Engineer: The surface to be covered belongs to a bacterial helicase-related protein, possibly a single domain of it, and takes in a helix, several strands and nearby loops.

The target sequence is QRKTSFPLLIFLPEISKGQQFVAILEREFPDEKIGFVSSQTENRLEIVQGFRDRTITILVSTTILERGVTFPMVDVMVVQAN

The starting nanobody (VHH) is QVQLQESGGGLVQAGGSLRLSCAASGRTSSVKVVAWFRQTPGKEREFVAAIGARVGSTLYADSVKGRLTISRGNAKNTVSLQMNVLKPDDTAVYYCAAISLPRGRFSVYWGQGTQVTVSS

Computed backbone of the complex, before any changes:
């Protein structure tokens, strides 16, 4: 079985499902800083920078992050909702 | 550290029911979220449902809401997906996934999948 490890990046295309998933994560990981990014997020670059410097340890994104951004030691769980 | 095994897949007629199970072994106390995904050939994995281990909050994809129920299974360290009123569009390989936090590090584990086939 495949093991992947943190920081954790989750792609979930639907904004409403992304927000609901963040709520589950916040309840299950109360001590973690969880970020959410969509195409409508005004401070997207600030949130992505927080993920790069690990002040945000789980990032849920409903959109493709900007080109040129690399996340060493990051696992990706791709979640696609129809 | 965590191994997942799905079971309960099979062939069923449209309108029928199946119950899938995801059995976890290993360091299961660190598992915080269990989710089900499904995949048809040529498509990316699609989210189906998730359940939080601590609070038990659930989330469902719109395509399955009202027909599928995720819950804790009767056996220790199991999560079940009750699938009712199945449609041909539900045909897929179903995977369970677990998000864990052993010693402050996140890990995501995947099972090997179980086939569900719904005939018209």
């Amino acid at each position: 079985q495949r093991k992947t490890s943190f920081p954790l990046l989750i792609f979930l295309p639907e904004i409403s499902k992304g927000q609901q998933f963040v709520a589950i994560l916040e309840r299950e990981f109360p001590d973690e800083k969880i970020g959410f990014v969509s195409s409508q997020t005004e401070n997207r670059l600030e949130i992505v920078q927080g993920f790069r410097d690990r002040t945000i340890t789980i990032l849920v994104s409903t959109t493709i992050l900007e080109r040129g951004v690399t996340f060493p030691m990051v696992d990706v769980m791709v979640v696609q909702a129809n | 550290q965590v191994q997942l095994q799905e079971s309960g897949g099979g062939l069923v007629q449209a309108g029928g029911s199946l119950r899938l199970s995801c059995a976890a072994s290993g360091r299961t106390s660190s598992v915080k979220v269990v989710a089900w995904f499904r995949q048809t050939p040529g498509k990316e994995r699609e989210f189906v449902a998730a359940i939080g281990a601590r609070v038990g909050s659930t989330l469902y994809a719109d395509s399955v809401k009202g027909r599928l129920t995720i819950s804790r299974g009767n056996a220790k360290n199991t999560v079940s997906l009750q699938m009712n009123v199945l449609k041909p569009d539900d045909t897929a390989v179903y995977y369970c996934a677990a998000i864990s936090l052993p010693r402050g590090r996140f890990s995501v584990y995947w099972g090997q999948g179980t086939q569900v086939t719904v005939s018209s």

Analyst: The structures and binding outcomes here all come from computation, with no measurements behind them. Numbering runs sequentially along each chain, without an antibody scheme. Mutations are always in the binder, and each variant is compared with the parent, the best design so far.

Engineer: What happens with V55R in CDR2, plus I99W and G104Y in CDR3?

Analyst: The predicted effect is negative. All three add bulk, but neither the starting design nor this variant has a reliable placement on the target, so contacts cannot explain the result.

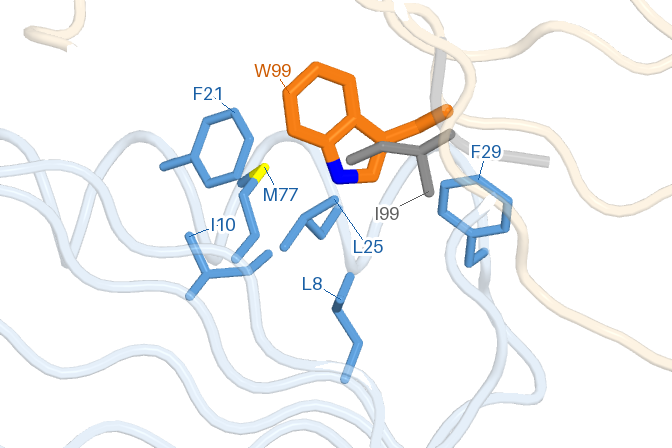
I99W is shown with the old side chain gray, the new one orange, and target residues including L8, F21 and M77 blue. In every panel, a dashed line is a polar contact in that particular model; the discussion ignores those that don't recur across predictions.

Engineer: And K32L in CDR1 with L101I in CDR3?

Analyst: That pair is computed to be unfavorable. One removes a positive charge and the other moves a side-chain branch toward the backbone. The binding arrangement remains uncertain.

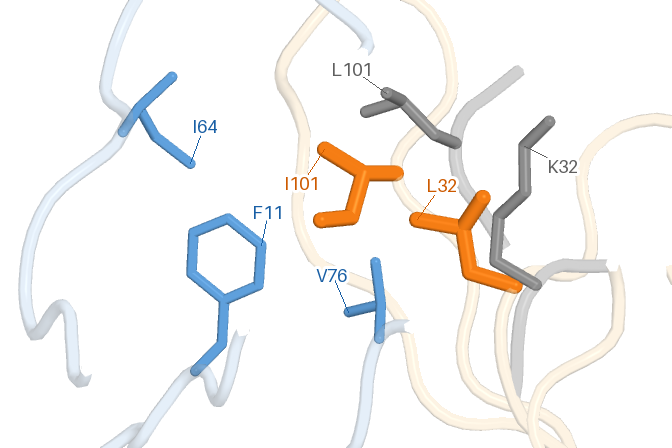
L101I and K32L appear with target F11, I64 and V76, the old binder overlaid on the new pose.

Engineer: How about R54K and L59F, both in CDR2?

Analyst: Their predicted effect is negative. Lysine keeps the charge and phenylalanine enlarges a hydrophobic side chain, but there is no dependable interface to interpret.

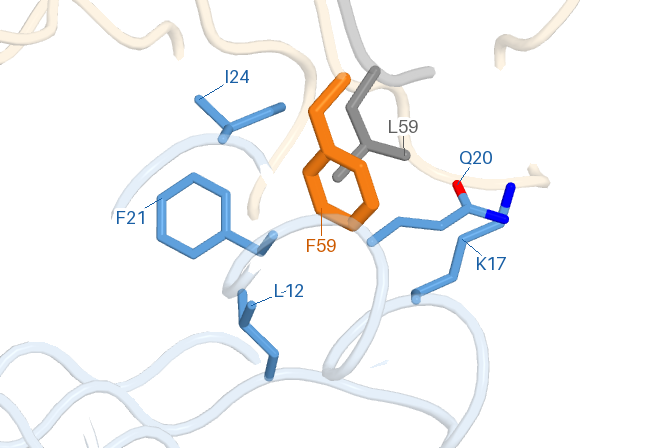
L59F is drawn with target K17, Q20 and F21.

Engineer: What about A53G and R54H, with R105L in CDR3?

Analyst: The combination is computed to be unfavorable. It removes two arginines and makes the CDR2 backbone more flexible, with the docking still unresolved.

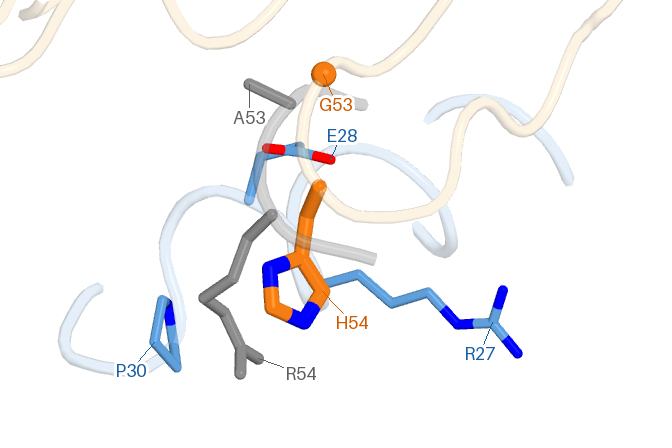
R54H and A53G are shown with target R27, E28 and P30.

Engineer: Suppose G52R and A53L in CDR2 come with Y109F in CDR3?

Analyst: The predicted effect is negative. Two small residues grow and a tyrosine loses its hydroxyl, but no trustworthy contacts show which matters.

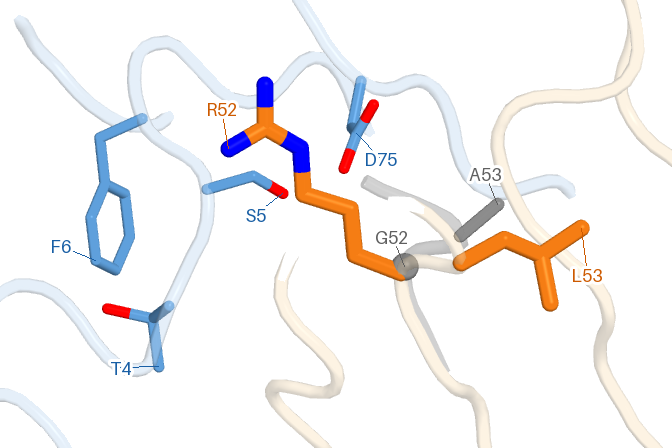
G52R and A53L appear with target T4, S5, F6 and D75, the old binder overlaid on the new pose.

Engineer: What do L59E and F106V do?

Analyst: They are computed to be unfavorable, so the starting design remains the parent. Both reduce hydrophobic surface, in CDR2 and CDR3 respectively, though without a settled pose that explanation is a guess.

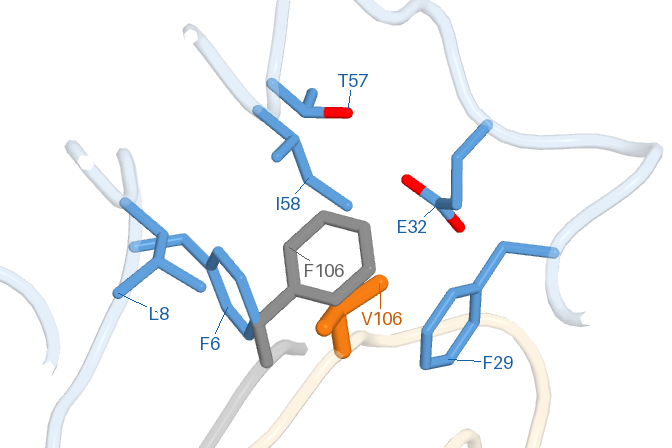
F106V is drawn with target L8, F29 and I58.

Engineer: And V33I in CDR1 together with A53L?

Analyst: The predicted effect is positive, and this variant becomes the parent. A credible pose emerges, with binder I33 against F21, I24, L25 and E28 of the target helix, and the backbone of binder L53 hydrogen bonding to target E28. Isoleucine's extra carbon may fill this largely hydrophobic patch better, although neither mutation is tested alone.

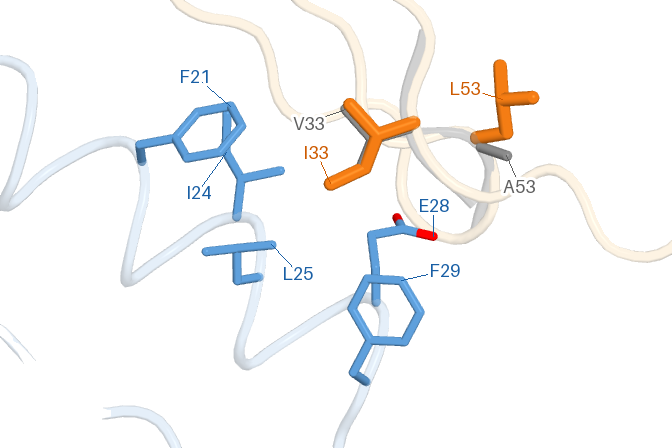
V33I and A53L are shown with target F21, I24, L25 and E28.

Engineer: From there, what about G52R, R103Q and R105Y?

Analyst: They are computed to be strongly unfavorable, and the pose becomes unreliable. In the parent, G52 grazes target I24 and E28, R103 grazes target T4, and R105 rests on target F6. Arginine may not fit where glycine lies beside the helix, but the CDR3 mutations could also contribute.

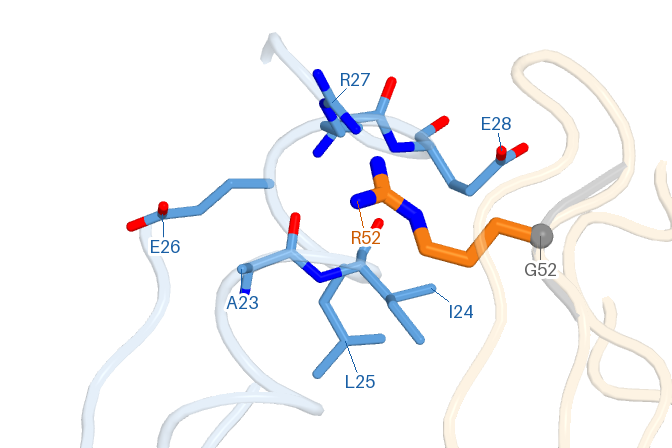
G52R appears with target I24, R27 and E28, the variant overlaid on the parent's pose.

Engineer: How do I99Y and V108I fare in CDR3?

Analyst: Their predicted effect is strongly negative. The parent's I99 nestles among target L8, F21, F29 and M77, and its V108 also meets target M77. The variant cannot be placed with confidence. Both side chains grow, possibly crowding a hydrophobic patch that also offers little to a tyrosine hydroxyl.

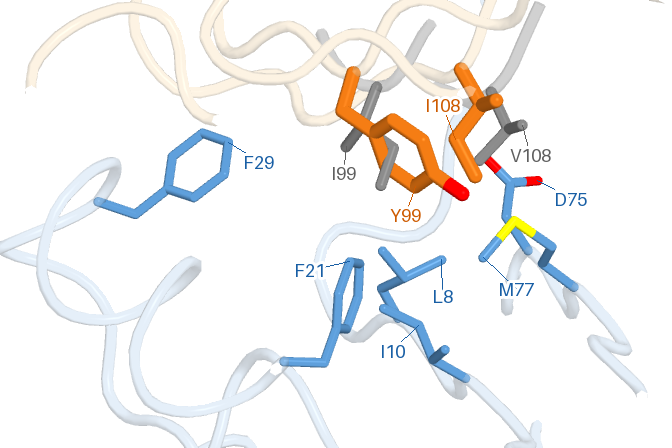
I99Y and V108I are drawn with target L8, F21, F29 and M77.

Engineer: What if G52R is paired with S57Y in CDR2?

Analyst: This is computed to be highly unfavorable. The parent's S57 hydrogen bonds to target R27, while the variant has no convincing placement. Every variant carrying G52R fares worse, which suggests limited room beside target I24 and E28, though it always comes with other mutations.

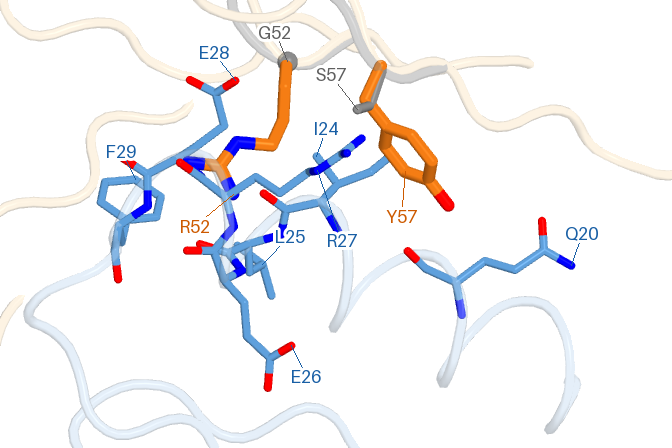
G52R and S57Y appear with target I24, R27 and E28, the variant overlaid on the parent's pose.

Engineer: And S57D with G104R?

Analyst: The pair is computed to be favorable, and both carry forward. Binder D57 replaces serine's hydrogen bond to target R27 with a salt bridge, and lies against target I24 and R27. Binder R104 loses glycine's backbone hydrogen bond to target S5 and only brushes target K3 and T4, while binder F106 gains contact with target S5. Charge pairing is a plausible reason, but its share is not isolated.

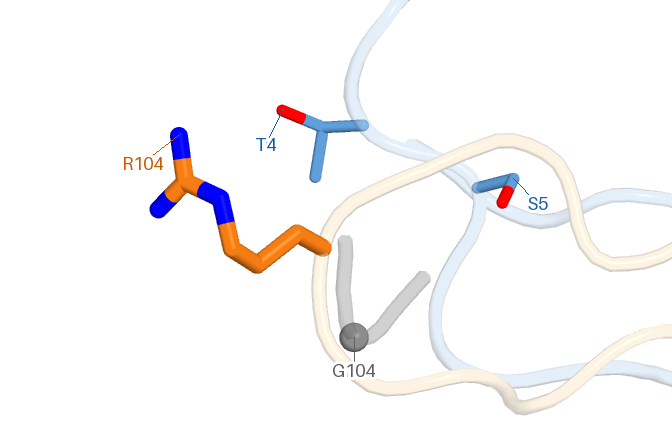
G104R is shown with target T4 and S5.

Engineer: What comes of I33F, L59A and F106Y?

Analyst: The predicted effect is negative, and the pose shifts. Binder F33 trades target E28 for F29, while A59 keeps target Q20 and F21 but no longer reaches K17. Binder Y106 adds hydrogen bonds to target T4. Elsewhere, binder D62 loses its salt bridge to target K17, and binder V55 its backbone bond to target E28. The losses along the helix may outweigh the new contacts.

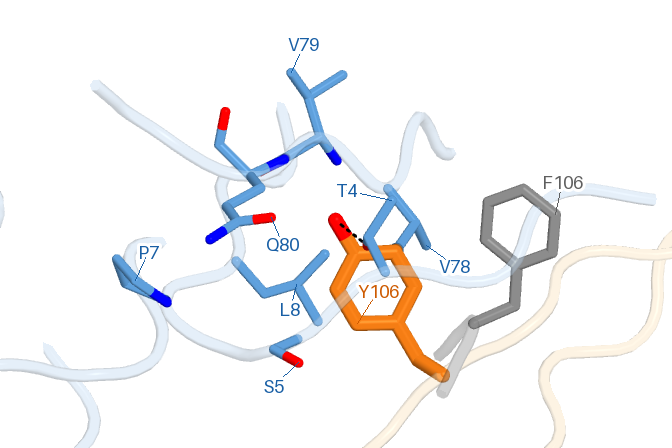
F106Y is drawn with target T4, S5 and L8.

Engineer: How about L59P and R105I?

Analyst: A large negative effect is predicted. The parent's L59 lies across target K17, Q20 and F21, whereas its R105 only skims target S5 and F6. No reliable pose survives. Proline restricts the backbone and removes leucine's reach, which may disrupt the fit against the helix.

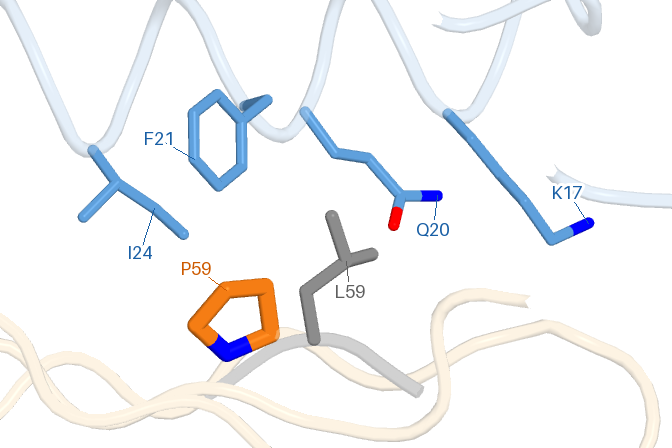
L59P is shown with target K17, Q20, F21 and I24.

Engineer: And K32N with R105Q?

Analyst: Together they are computed to be unfavorable. Binder N32 retains contact with target F29 and adds a hydrogen bond to the backbone of target E28, while Q105 just brushes target F6. Binder F106 moves from target S5 to F6, and framework F47 loses target L12. That lost packing might matter, as might removing two positive charges.

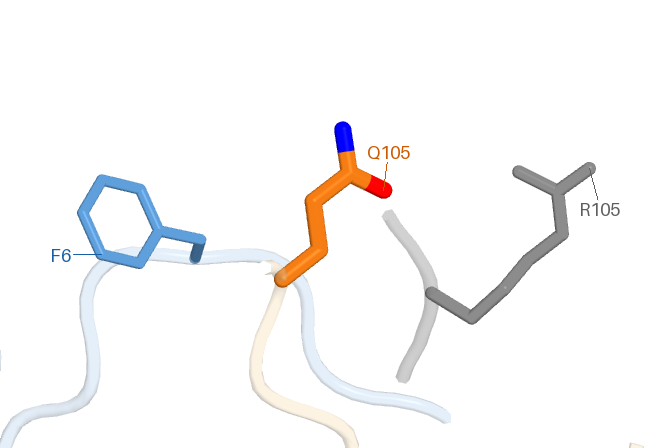
R105Q appears with target F6, the old binder overlaid on the new pose.

Engineer: What about R54S and V55S, with P102Y in CDR3?

Analyst: Their predicted effect is positive, making this the new parent. Both serines keep the backbone hydrogen bonds to target E28 and add side-chain bonds to it, although arginine's bond to the backbone of target R27 goes. Small hydroxyl donors plausibly suit that carboxylate.

Binder position 102 makes no lasting contact before or after, but replacing proline may let CDR3 settle differently. Binder R104 gains packing with target K3 and a backbone bond to target F6, and binder F106 reaches target P7. Meanwhile, binder D57 loosens against target I24.

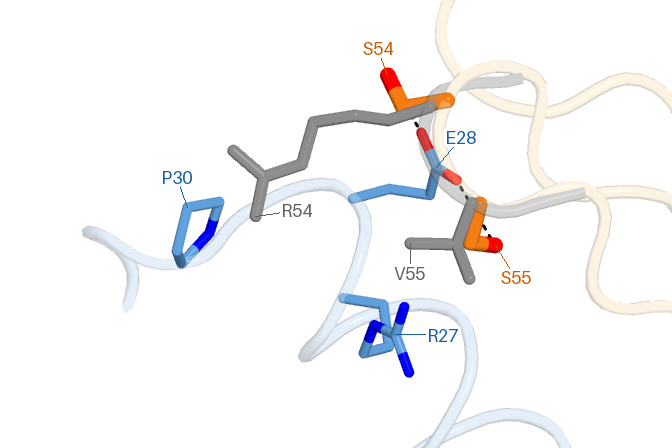
V55S and R54S are drawn with target R27, E28 and P30.

Engineer: What follows from L53S, L101H and S107Y?

Analyst: The set is computed to be unfavorable. Binder S53 keeps the backbone bond to target E28, and H101 still meets target F29, but Y107 loses serine's faint contact with target D75. The cost may be indirect: binder I33, F37 and I99 lose packing with target E28, M77 and F21, respectively.

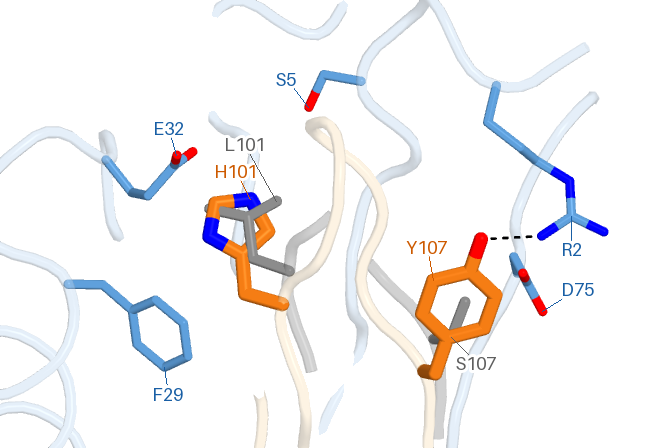
L101H and S107Y are shown with target F29, E32 and D75.

Engineer: And D57E with L59H?

Analyst: The predicted effect is strongly negative. Binder E57 forms a salt bridge with target R27, which D57 touches only lightly in this parent. However, binder H59 keeps just target Q20, losing K17 and F21, and binder I33 also loses target F21. Uncovering that aromatic ring probably costs more than the salt bridge returns.

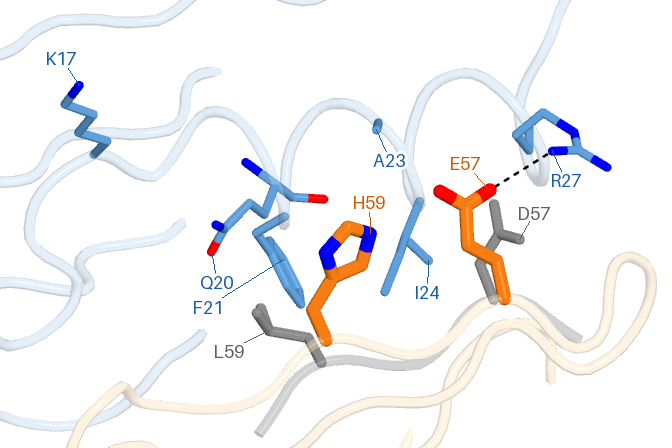
L59H and D57E appear with target K17, Q20, F21 and R27.

Engineer: How do K32P and S107T compare with the parent?

Analyst: They are computed to be unfavorable. Binder P32 keeps target F29 and adds E28, while T107 skims target D75 as serine does. Some packing is gained elsewhere, but binder R104 and V108 lose theirs with target K3 and D75, respectively. These mixed changes give no clear explanation.

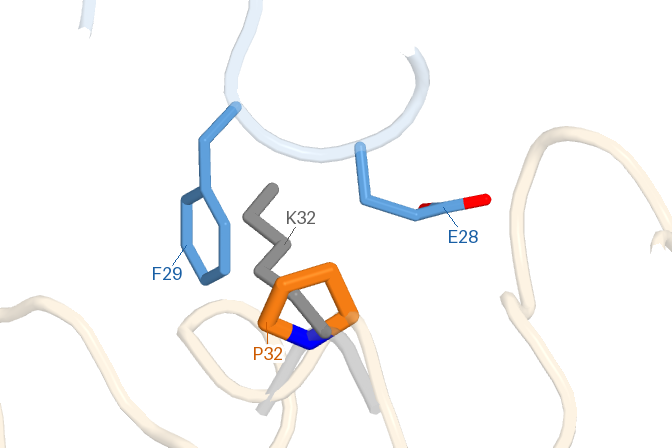
K32P is drawn with target E28 and F29.

Engineer: What about I33M, I99H and F106I?

Analyst: The predicted effect is negative by a wide margin. Binder M33 loses target E28, and H99 loses target L8 and F21. The parent's F106 spans target S5, P7, L8, F29, E32, T57 and I58, with a backbone bond to F6, whereas I106 keeps only target F29, E32 and I58. Hydrogen bonds from binder S54, R104 and V108 go too. A polar ring at 99 and a smaller side chain at 106 likely cover this hydrophobic surface poorly.

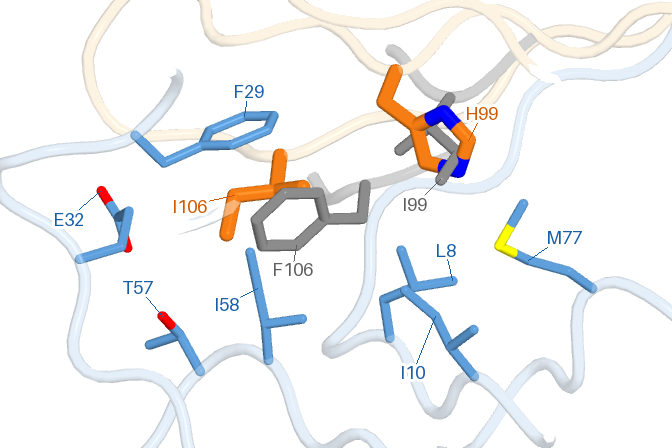
F106I and I99H are shown with target L8, F29, I58 and M77.

Engineer: Which design comes out best overall?

Analyst: The one carrying V33I, A53L, R54S, V55S, S57D, P102Y and G104R. Its predicted binding is far better than the starting design's, with moderate confidence in the modelled interface.

Its sequence is QVQLQESGGGLVQAGGSLRLSCAASGRTSSVKIVAWFRQTPGKEREFVAAIGLSSGDTLYADSVKGRLTISRGNAKNTVSLQMNVLKPDDTAVYYCAAISLYRRRFSVYWGQGTQVTVSS

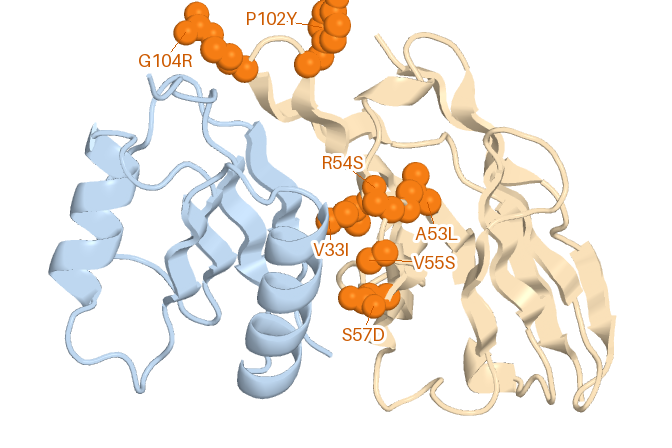
The whole complex shows the target in pale blue and the binder in pale orange, with side chains that differ from the start as orange spheres.

Engineer: So what does this target want from a binder?

Analyst: The predictions favor aliphatic side chains around target F21: binder I33 and L59 on the helix, and I99 reaching across to target L8, F29 and M77. Beside them, binder F106 supplies a broad aromatic surface, while framework F37 and F47 extend the coverage over the strands.

Among polar contacts, they favor small hydrogen-bond donors at binder 54 and 55 for target E28, and backbone pairing from binder R104 and F106 to target F6. Acidic residues appear to suit the helix's basic ones, with binder D62 paired to target K17 and, less certainly, binder D57 near target R27.

They disfavor variants with arginine at binder 52, aromatic rings at 99, or replacements for I33, L59 or F106. Because the mutations come in groups, each of these preferences is an inference. The recurring pattern is that an added hydrogen bond or salt bridge does not rescue predicted binding when hydrophobic packing is lost.